Student: The target is a YtkA-like domain-containing protein from Oceanithermus, with this sequence: MRSAALFVTLVLLLAACKPTKAEPLDADVSITPWPPQVRPSLIAVRIPASLDVVSVKVVGDMTHAGMIPVEAEASRDEDGVWRVRDFDLNMRGDWILTVTAKDRQGKKYVKEVRFTIR

The starting binder is a nanobody: QVQLVETGGGLVQPGGSLRLSCTASGFDFDFYSMNWVRQAPGKGLEWLSGITSIVGRAYYADSVKGRFTISRDNAKNTLYLQMNSLQPDDTAVYFCAKPSPGYYTPGNLDGLDIWGQGTQVTVSS

Where on the target does it sit?

Tutor: It lies across several strands and their adjoining loops, a surface of mixed charged and hydrophobic residues. With each chain numbered sequentially, the binder's CDR1 meets target Lys102 and Lys108, CDR2 reaches target Asp61, and CDR3 runs along target Ile68 to Ala72. All structures and effects on binding here come from computation, not experiment.

Student: Is histidine in place of Arg57, with phenylalanine in place of Thr105, deleterious to binding?

Tutor: Yes, it is predicted to be deleterious. Arg57 in CDR2 forms a salt bridge with target Asp61, and Thr105 in CDR3 rests against target Ile68. The variant has no reliable pose. A mostly uncharged histidine probably gives up the bridge, though either substitution could be responsible.

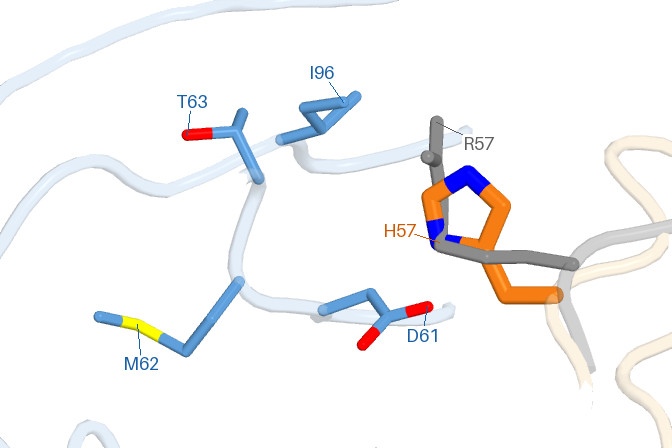
Histidine in place of binder Arg57 near target Asp61 and Ile96, with the old side chain gray, the new one orange and target residues blue. Only one of the repeated predictions is pictured each time, with dashes for its possible hydrogen bonds; the text counts only contacts that most of the models share.

Student: What is your best estimate for serine in place of Gly102 and arginine in place of Thr105?

Tutor: The pair weakens binding, by this estimate. Gly102 in CDR3 only grazes target Glu71 to Glu73, and Thr105 touches target Ile68. The new residues cannot be placed with confidence, but the loop may need glycine's flexibility.

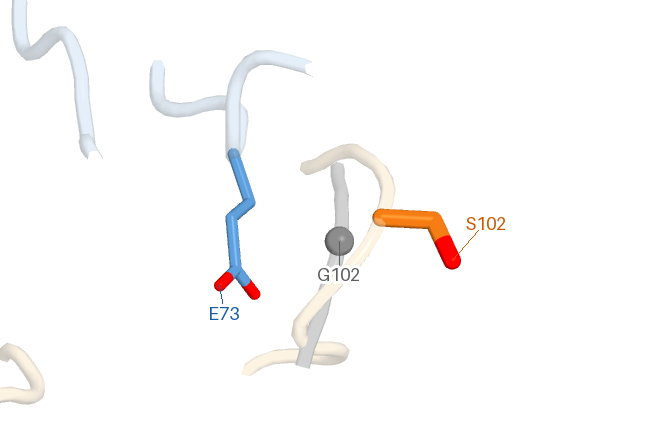
Serine in place of binder Gly102, beside target Glu73.

Student: Does the variant with glycine in place of Ser53, alanine in place of Pro99 and serine in place of Gly102 weaken or strengthen the association?

Tutor: It is predicted to weaken it. Neither Ser53 in CDR2 nor Pro99 in CDR3 steadily touches the target, Gly102 hardly does, and the new pose is uncertain. The contacts do not explain this loss.

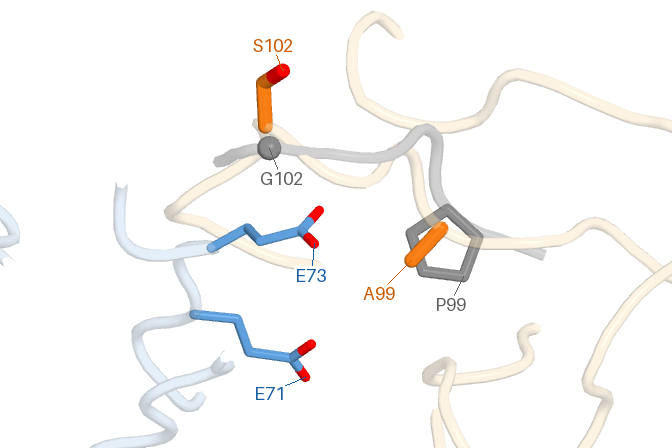
Serine in place of binder Gly102 and alanine in place of Pro99, near target Glu71 and Glu73.

Student: What is the expected outcome of serine in place of Asp30 and serine in place of Thr52?

Tutor: Binding is likely impaired relative to the starting design, still the running best. Asp30 in CDR1 touches target Thr20 and pairs with target Lys108, while Thr52 in CDR2 skims target Val59 and Asp61. No dependable pose emerges, but serine cannot replace aspartate's charge, a plausible cost.

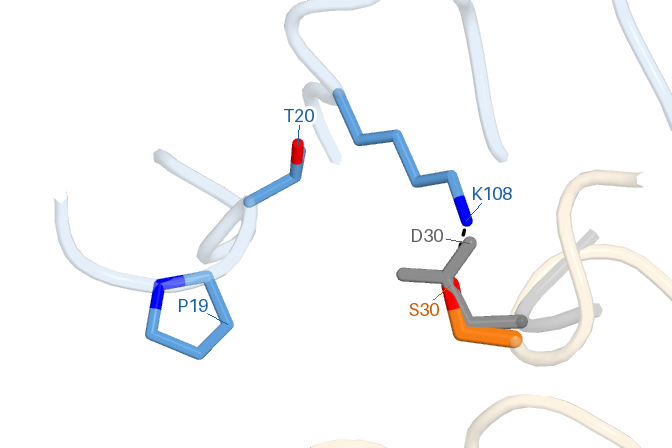
Serine in place of binder Asp30, near target Thr20 and Lys108.

Student: With arginine in place of Thr105 and alanine in place of Gly111, would binding suffer?

Tutor: No, predicted binding would improve, and this becomes the running best. Binder position 105 trades packing on target Ile68 for a salt bridge with target Asp88, which suits a long, positive side chain. Position 111, also in CDR3, has no stable contact before or after. The bridge may help, but the same arginine loses alongside Ser102, so its partners matter.

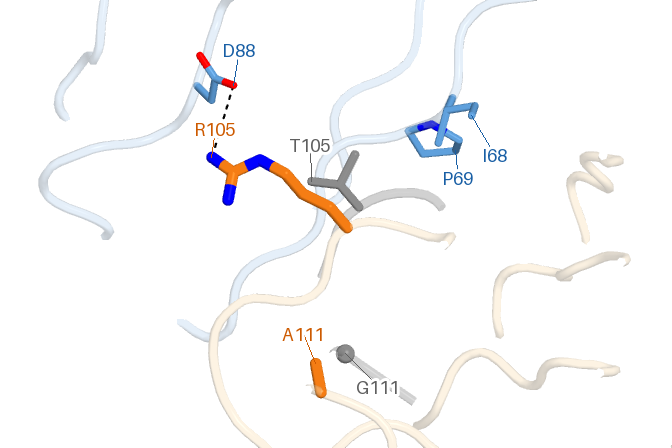
Arginine in place of binder Thr105 and alanine in place of Gly111, with target Ile68, Pro69 and Asp88.

Student: Is it deleterious to put methionine in place of Tyr59, serine in place of Tyr103 and glycine in place of Pro106?

Tutor: Yes, severely so in the prediction. Tyr59 in CDR2 and Pro106 in CDR3 both lean on target Pro69. Tyr103 in CDR3 lies against target Ala72 and Val84 and hydrogen-bonds to the target backbone at Asp86 and Phe87. Removing these rings probably strips away packing, although the resulting pose is unresolved.

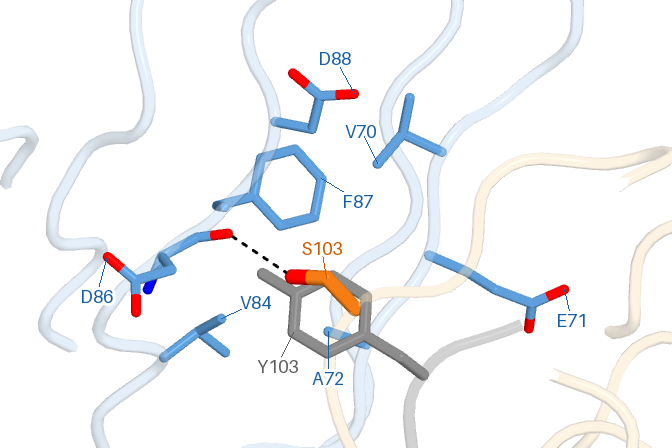
Serine in place of binder Tyr103, among target Ala72, Val84, Asp86 and Phe87.

Student: Would you estimate that glycine in place of Ser53, with serine in place of Tyr103, strengthens, weakens or preserves binding?

Tutor: Weakens, by this estimate. Binder position 53 still makes no steady contact, while Ser103 merely brushes target Glu71 and Ala72, apparently too short for tyrosine's packing and hydrogen bonds. Elsewhere, binder Ile54 gains contact with target Lys108, and binder Phe31 loses target Lys102.

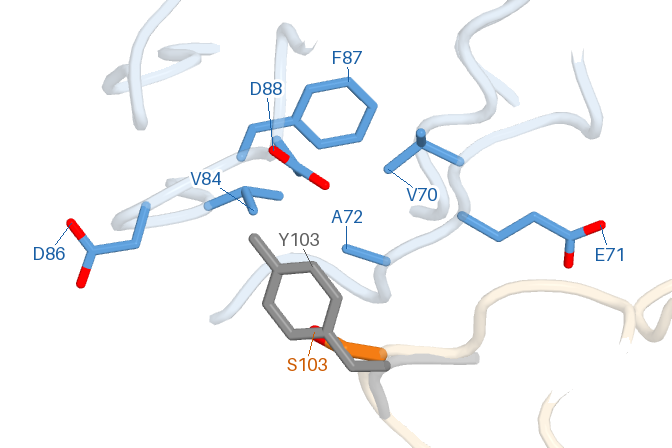
Serine in place of binder Tyr103, with target Glu71, Ala72 and Val84.

Student: Do methionine in place of Tyr59, alanine in place of Pro99 and serine in place of Tyr103 weaken or strengthen the association?

Tutor: They weaken it greatly, as modelled. The binder gives up the tyrosines that cover target Pro69, Ala72 and Val84, and no trustworthy pose remains. Pro99 has no steady contact to lose, but might brace CDR3.

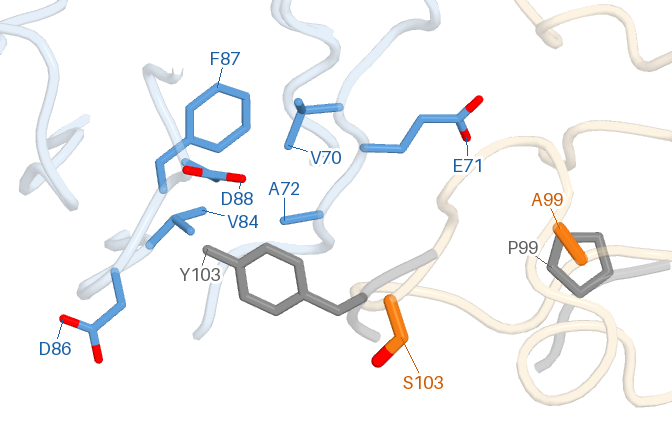
Serine in place of binder Tyr103 and alanine in place of Pro99, laid onto the earlier design's pose near target Glu71, Ala72 and Val84.

Student: What should I expect from alanine in place of Pro99, serine in place of Tyr103 and isoleucine in place of Leu109?

Tutor: Binding is likely much impaired relative to the running best. Of these CDR3 residues, only Tyr103 steadily engages the target. The new contacts are uncertain, but changes within the loop may compound the loss of its ring.

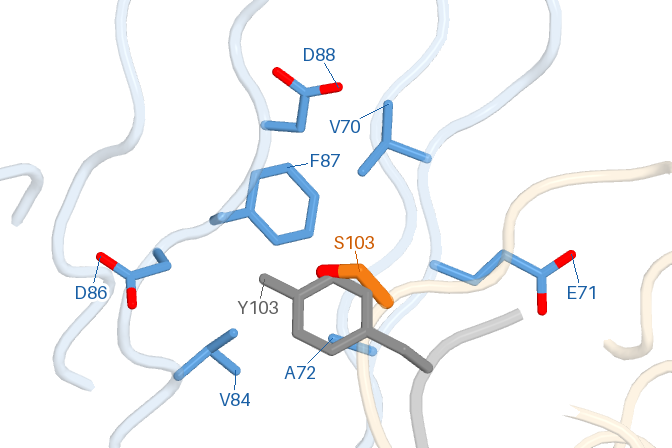
Serine in place of binder Tyr103, facing target Val84 and Asp86 to Asp88.

Student: Would binding suffer with leucine in place of Ile54, alanine in place of Pro99 and tyrosine in place of Gly102?

Tutor: Yes, predicted binding would suffer badly. Ile54 in CDR2 sits against target Val110, and leucine branches differently. Tyrosine might also crowd the target strand that Gly102 skirts, but without a credible pose the effects cannot be separated.

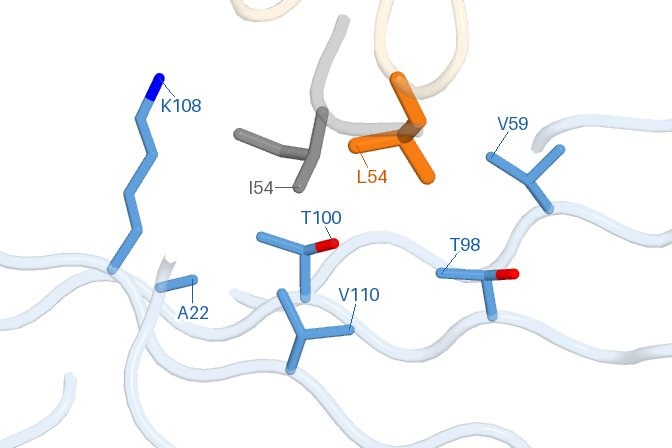
Leucine in place of binder Ile54, near target Thr100, Lys108 and Val110.

Student: Is arginine in place of Tyr104, with tryptophan in place of Pro106, deleterious?

Tutor: No, it is predicted to be highly advantageous, and it becomes the running best. In CDR3, Arg104 keeps tyrosine's backbone hydrogen bond to target Glu71, packs against target Ala72, and adds a salt bridge and a hydrogen bond to target Asp86. Trp106 loses proline's contact with target Ile68, but touches and hydrogen-bonds to target Pro69 and Glu71. The Pro69 bond joins the two backbones, and proline lacks the amide hydrogen for it.

The pose also shifts: binder Arg57 gains a salt bridge with target Glu112, binder Tyr59 hydrogen-bonds to target Asp61, and binder Tyr103 leaves target Ala72. Both substitutions may contribute.

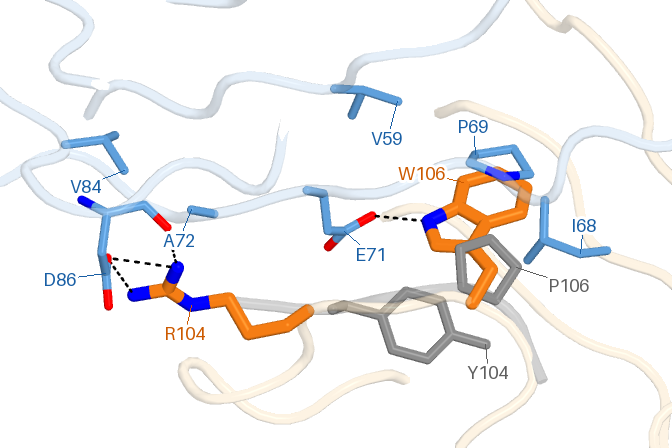
Arginine in place of binder Tyr104 and tryptophan in place of Pro106, with the old binder laid onto the new pose near target Pro69, Glu71 and Asp86.

Student: What is your estimate for phenylalanine in place of Ile54 and isoleucine in place of Tyr103?

Tutor: They weaken binding sharply, by this estimate. Ile54 now nestles among target Ala22, Lys108 and Val110, while Tyr103 rests on target Glu71. The variant's placement is unclear; phenylalanine may be too bulky, or isoleucine a poor substitute for a flat ring.

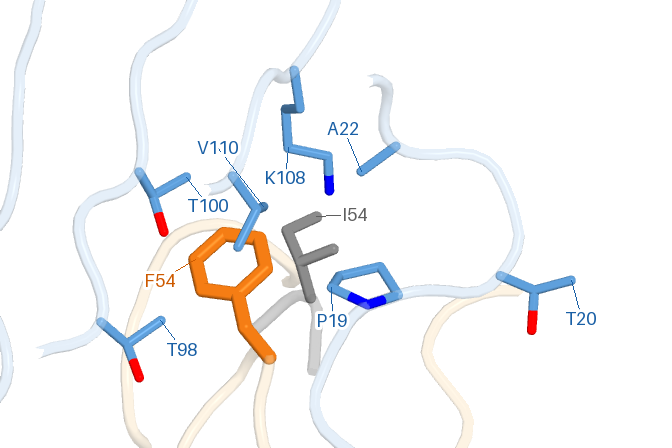
Phenylalanine in place of binder Ile54, among target Ala22, Lys108 and Val110.

Student: Do glutamate in place of Arg57, arginine in place of Tyr59 and isoleucine in place of Tyr103 weaken or strengthen the association?

Tutor: They are predicted to weaken it greatly. Arg57 bridges target Asp61 and Glu112, so glutamate there would probably be repelled. The tyrosines touching target Asp61, Pro69 and Glu71 go too, and no convincing pose shows what replaces them.

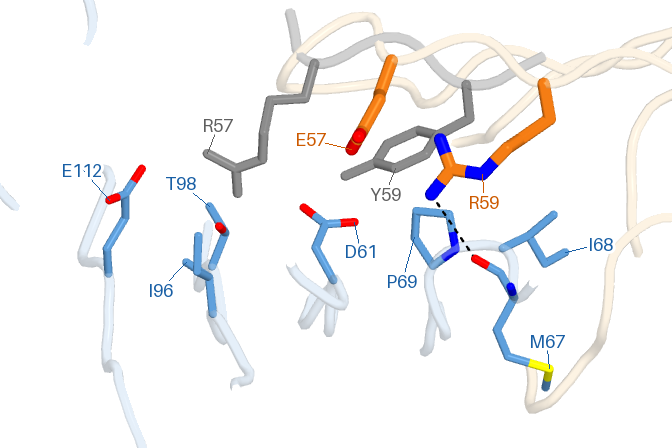
Arginine in place of binder Tyr59 and glutamate in place of Arg57, near target Asp61, Pro69 and Glu112.

Student: What outcome is expected for lysine in place of Arg57 and asparagine in place of Arg104?

Tutor: Binding is likely far poorer than in the running best. Lys57 keeps the salt bridge to target Asp61, but loses the one to target Glu112 and a hydrogen bond to target Thr98. Asn104 retains only the backbone bond to target Glu71, giving up target Ala72 and Asp86. Arginine's reach and broad charged tip seem to matter at one or both positions.

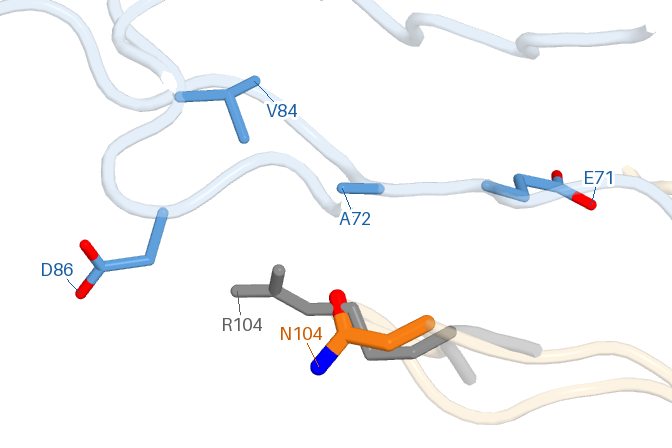
Asparagine in place of binder Arg104, beside target Glu71, Ala72 and Asp86.

Student: With proline in place of Ala58, glycine in place of Trp106 and isoleucine in place of Leu109, would binding suffer?

Tutor: No, computed binding would improve, making this the running best. Gly106 loses tryptophan's side-chain contacts but keeps the backbone bond to target Pro69, suggesting that the ring is dispensable. Binder positions 58 in CDR2 and 109 have no lasting contact before or after. Binder Thr52 gains packing on target Val59 and Pro69, and binder Ile54 on target Thr100, while binder Tyr59 releases target Asp61. No single substitution can take the credit.

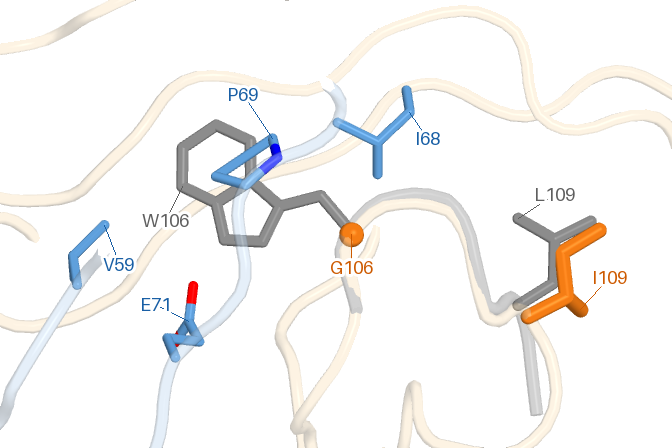
Glycine in place of binder Trp106 and isoleucine in place of Leu109, with target Val59, Pro69 and Glu71.

Student: Is threonine in place of Asp28, with arginine in place of Tyr103, deleterious?

Tutor: Yes, strongly deleterious in the prediction. Asp28 in CDR1 pairs with target Lys102 and Lys108, and Tyr103 lies against target Glu71. Neutral threonine cannot keep those salt bridges, which may explain part of the loss, though the variant has no well-defined pose.

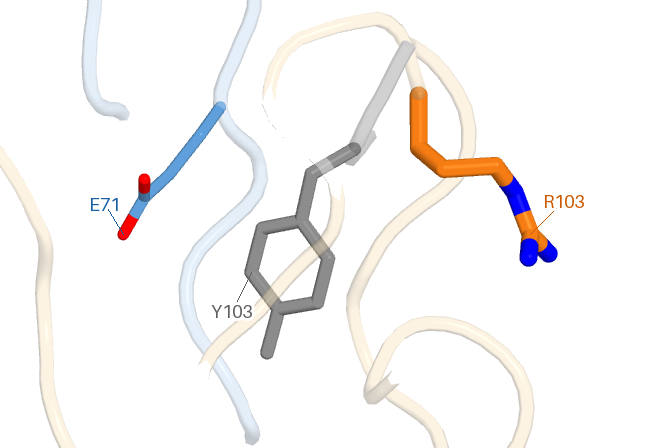
Arginine in place of binder Tyr103, beside target Glu71.

Student: Would you estimate that valine in place of Thr52, glycine in place of Ser53 and methionine in place of Tyr59 strengthen, weaken or preserve binding?

Tutor: They strengthen it, by this estimate, and are carried forward. Val52 keeps threonine's contact with target Val59 and exchanges target Pro69 for Thr98. Gly53 loses a faint touch, and Met59 stays on target Pro69 while exchanging target Ile68 for Asp61.

The pose shifts, bringing binder Trp47 onto target Gly66. Target Glu71 gains a backbone hydrogen bond with binder Ser33, but loses its bond to binder Arg104 and its packing with binder Tyr103. Nonpolar side chains may suit this patch, although Gly53 and Met59 also appear in losing variants, always alongside Ser103.

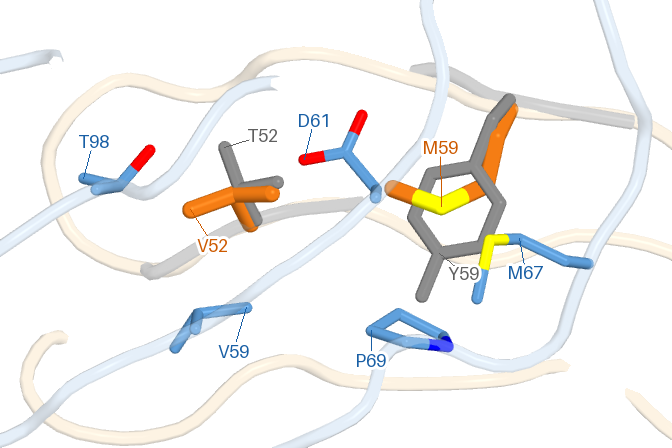
Methionine in place of binder Tyr59 and valine in place of Thr52, with the old binder laid onto the new pose near target Val59, Asp61, Pro69 and Thr98.

Student: Which design is best overall?

Tutor: That variant, whose predicted binding is far better than the starting design's. It carries Val52, Gly53, Pro58, Met59, Arg104, Arg105, Gly106, Ile109 and Ala111, and reads: QVQLVETGGGLVQPGGSLRLSCTASGFDFDFYSMNWVRQAPGKGLEWLSGIVGIVGRPMYADSVKGRFTISRDNAKNTLYLQMNSLQPDDTAVYFCAKPSPGYRRGGNIDALDIWGQGTQVTVSS

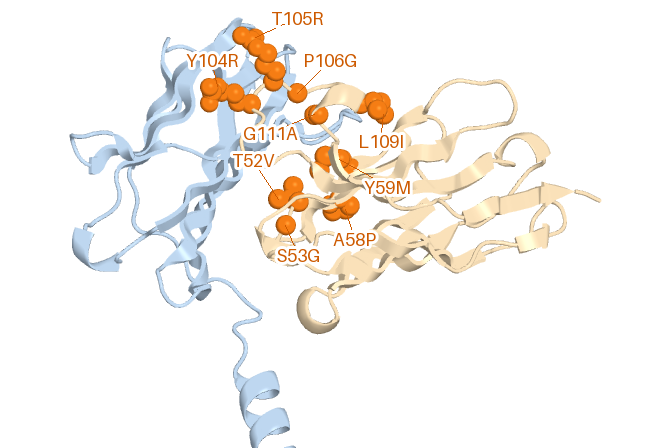
The whole final complex, with the target pale blue, the binder pale orange and side chains that differ from the start as orange spheres.

Student: What does this target want from a binder?

Tutor: The predictions favor matched charges around a hydrophobic middle. In CDR1, that means acidic residues at 28 and 30 facing the target's lysines, with Phe31 packed alongside. In CDR2, they favor arginine at 57, spanning target Asp61 and Glu112, and aliphatic or similarly nonpolar side chains at 52, 54, 55 and 59.

In CDR3, they favor arginine at 104, which ends up against target Ala72 and Val84 and bonded to the backbone of target Arg85. Arginine at 105 and a backbone amide hydrogen at 106 accompany gains, although neither position holds a steady contact in the final model.

They argue against removing the CDR1 acids, replacing Arg57 or Ile54, or disturbing Pro99, Gly102 and Tyr103. Every variant lacking Tyr103 fares worse, even though its direct contacts fade as the pose moves. Because the substitutions always come in groups, each of these preferences remains an inference.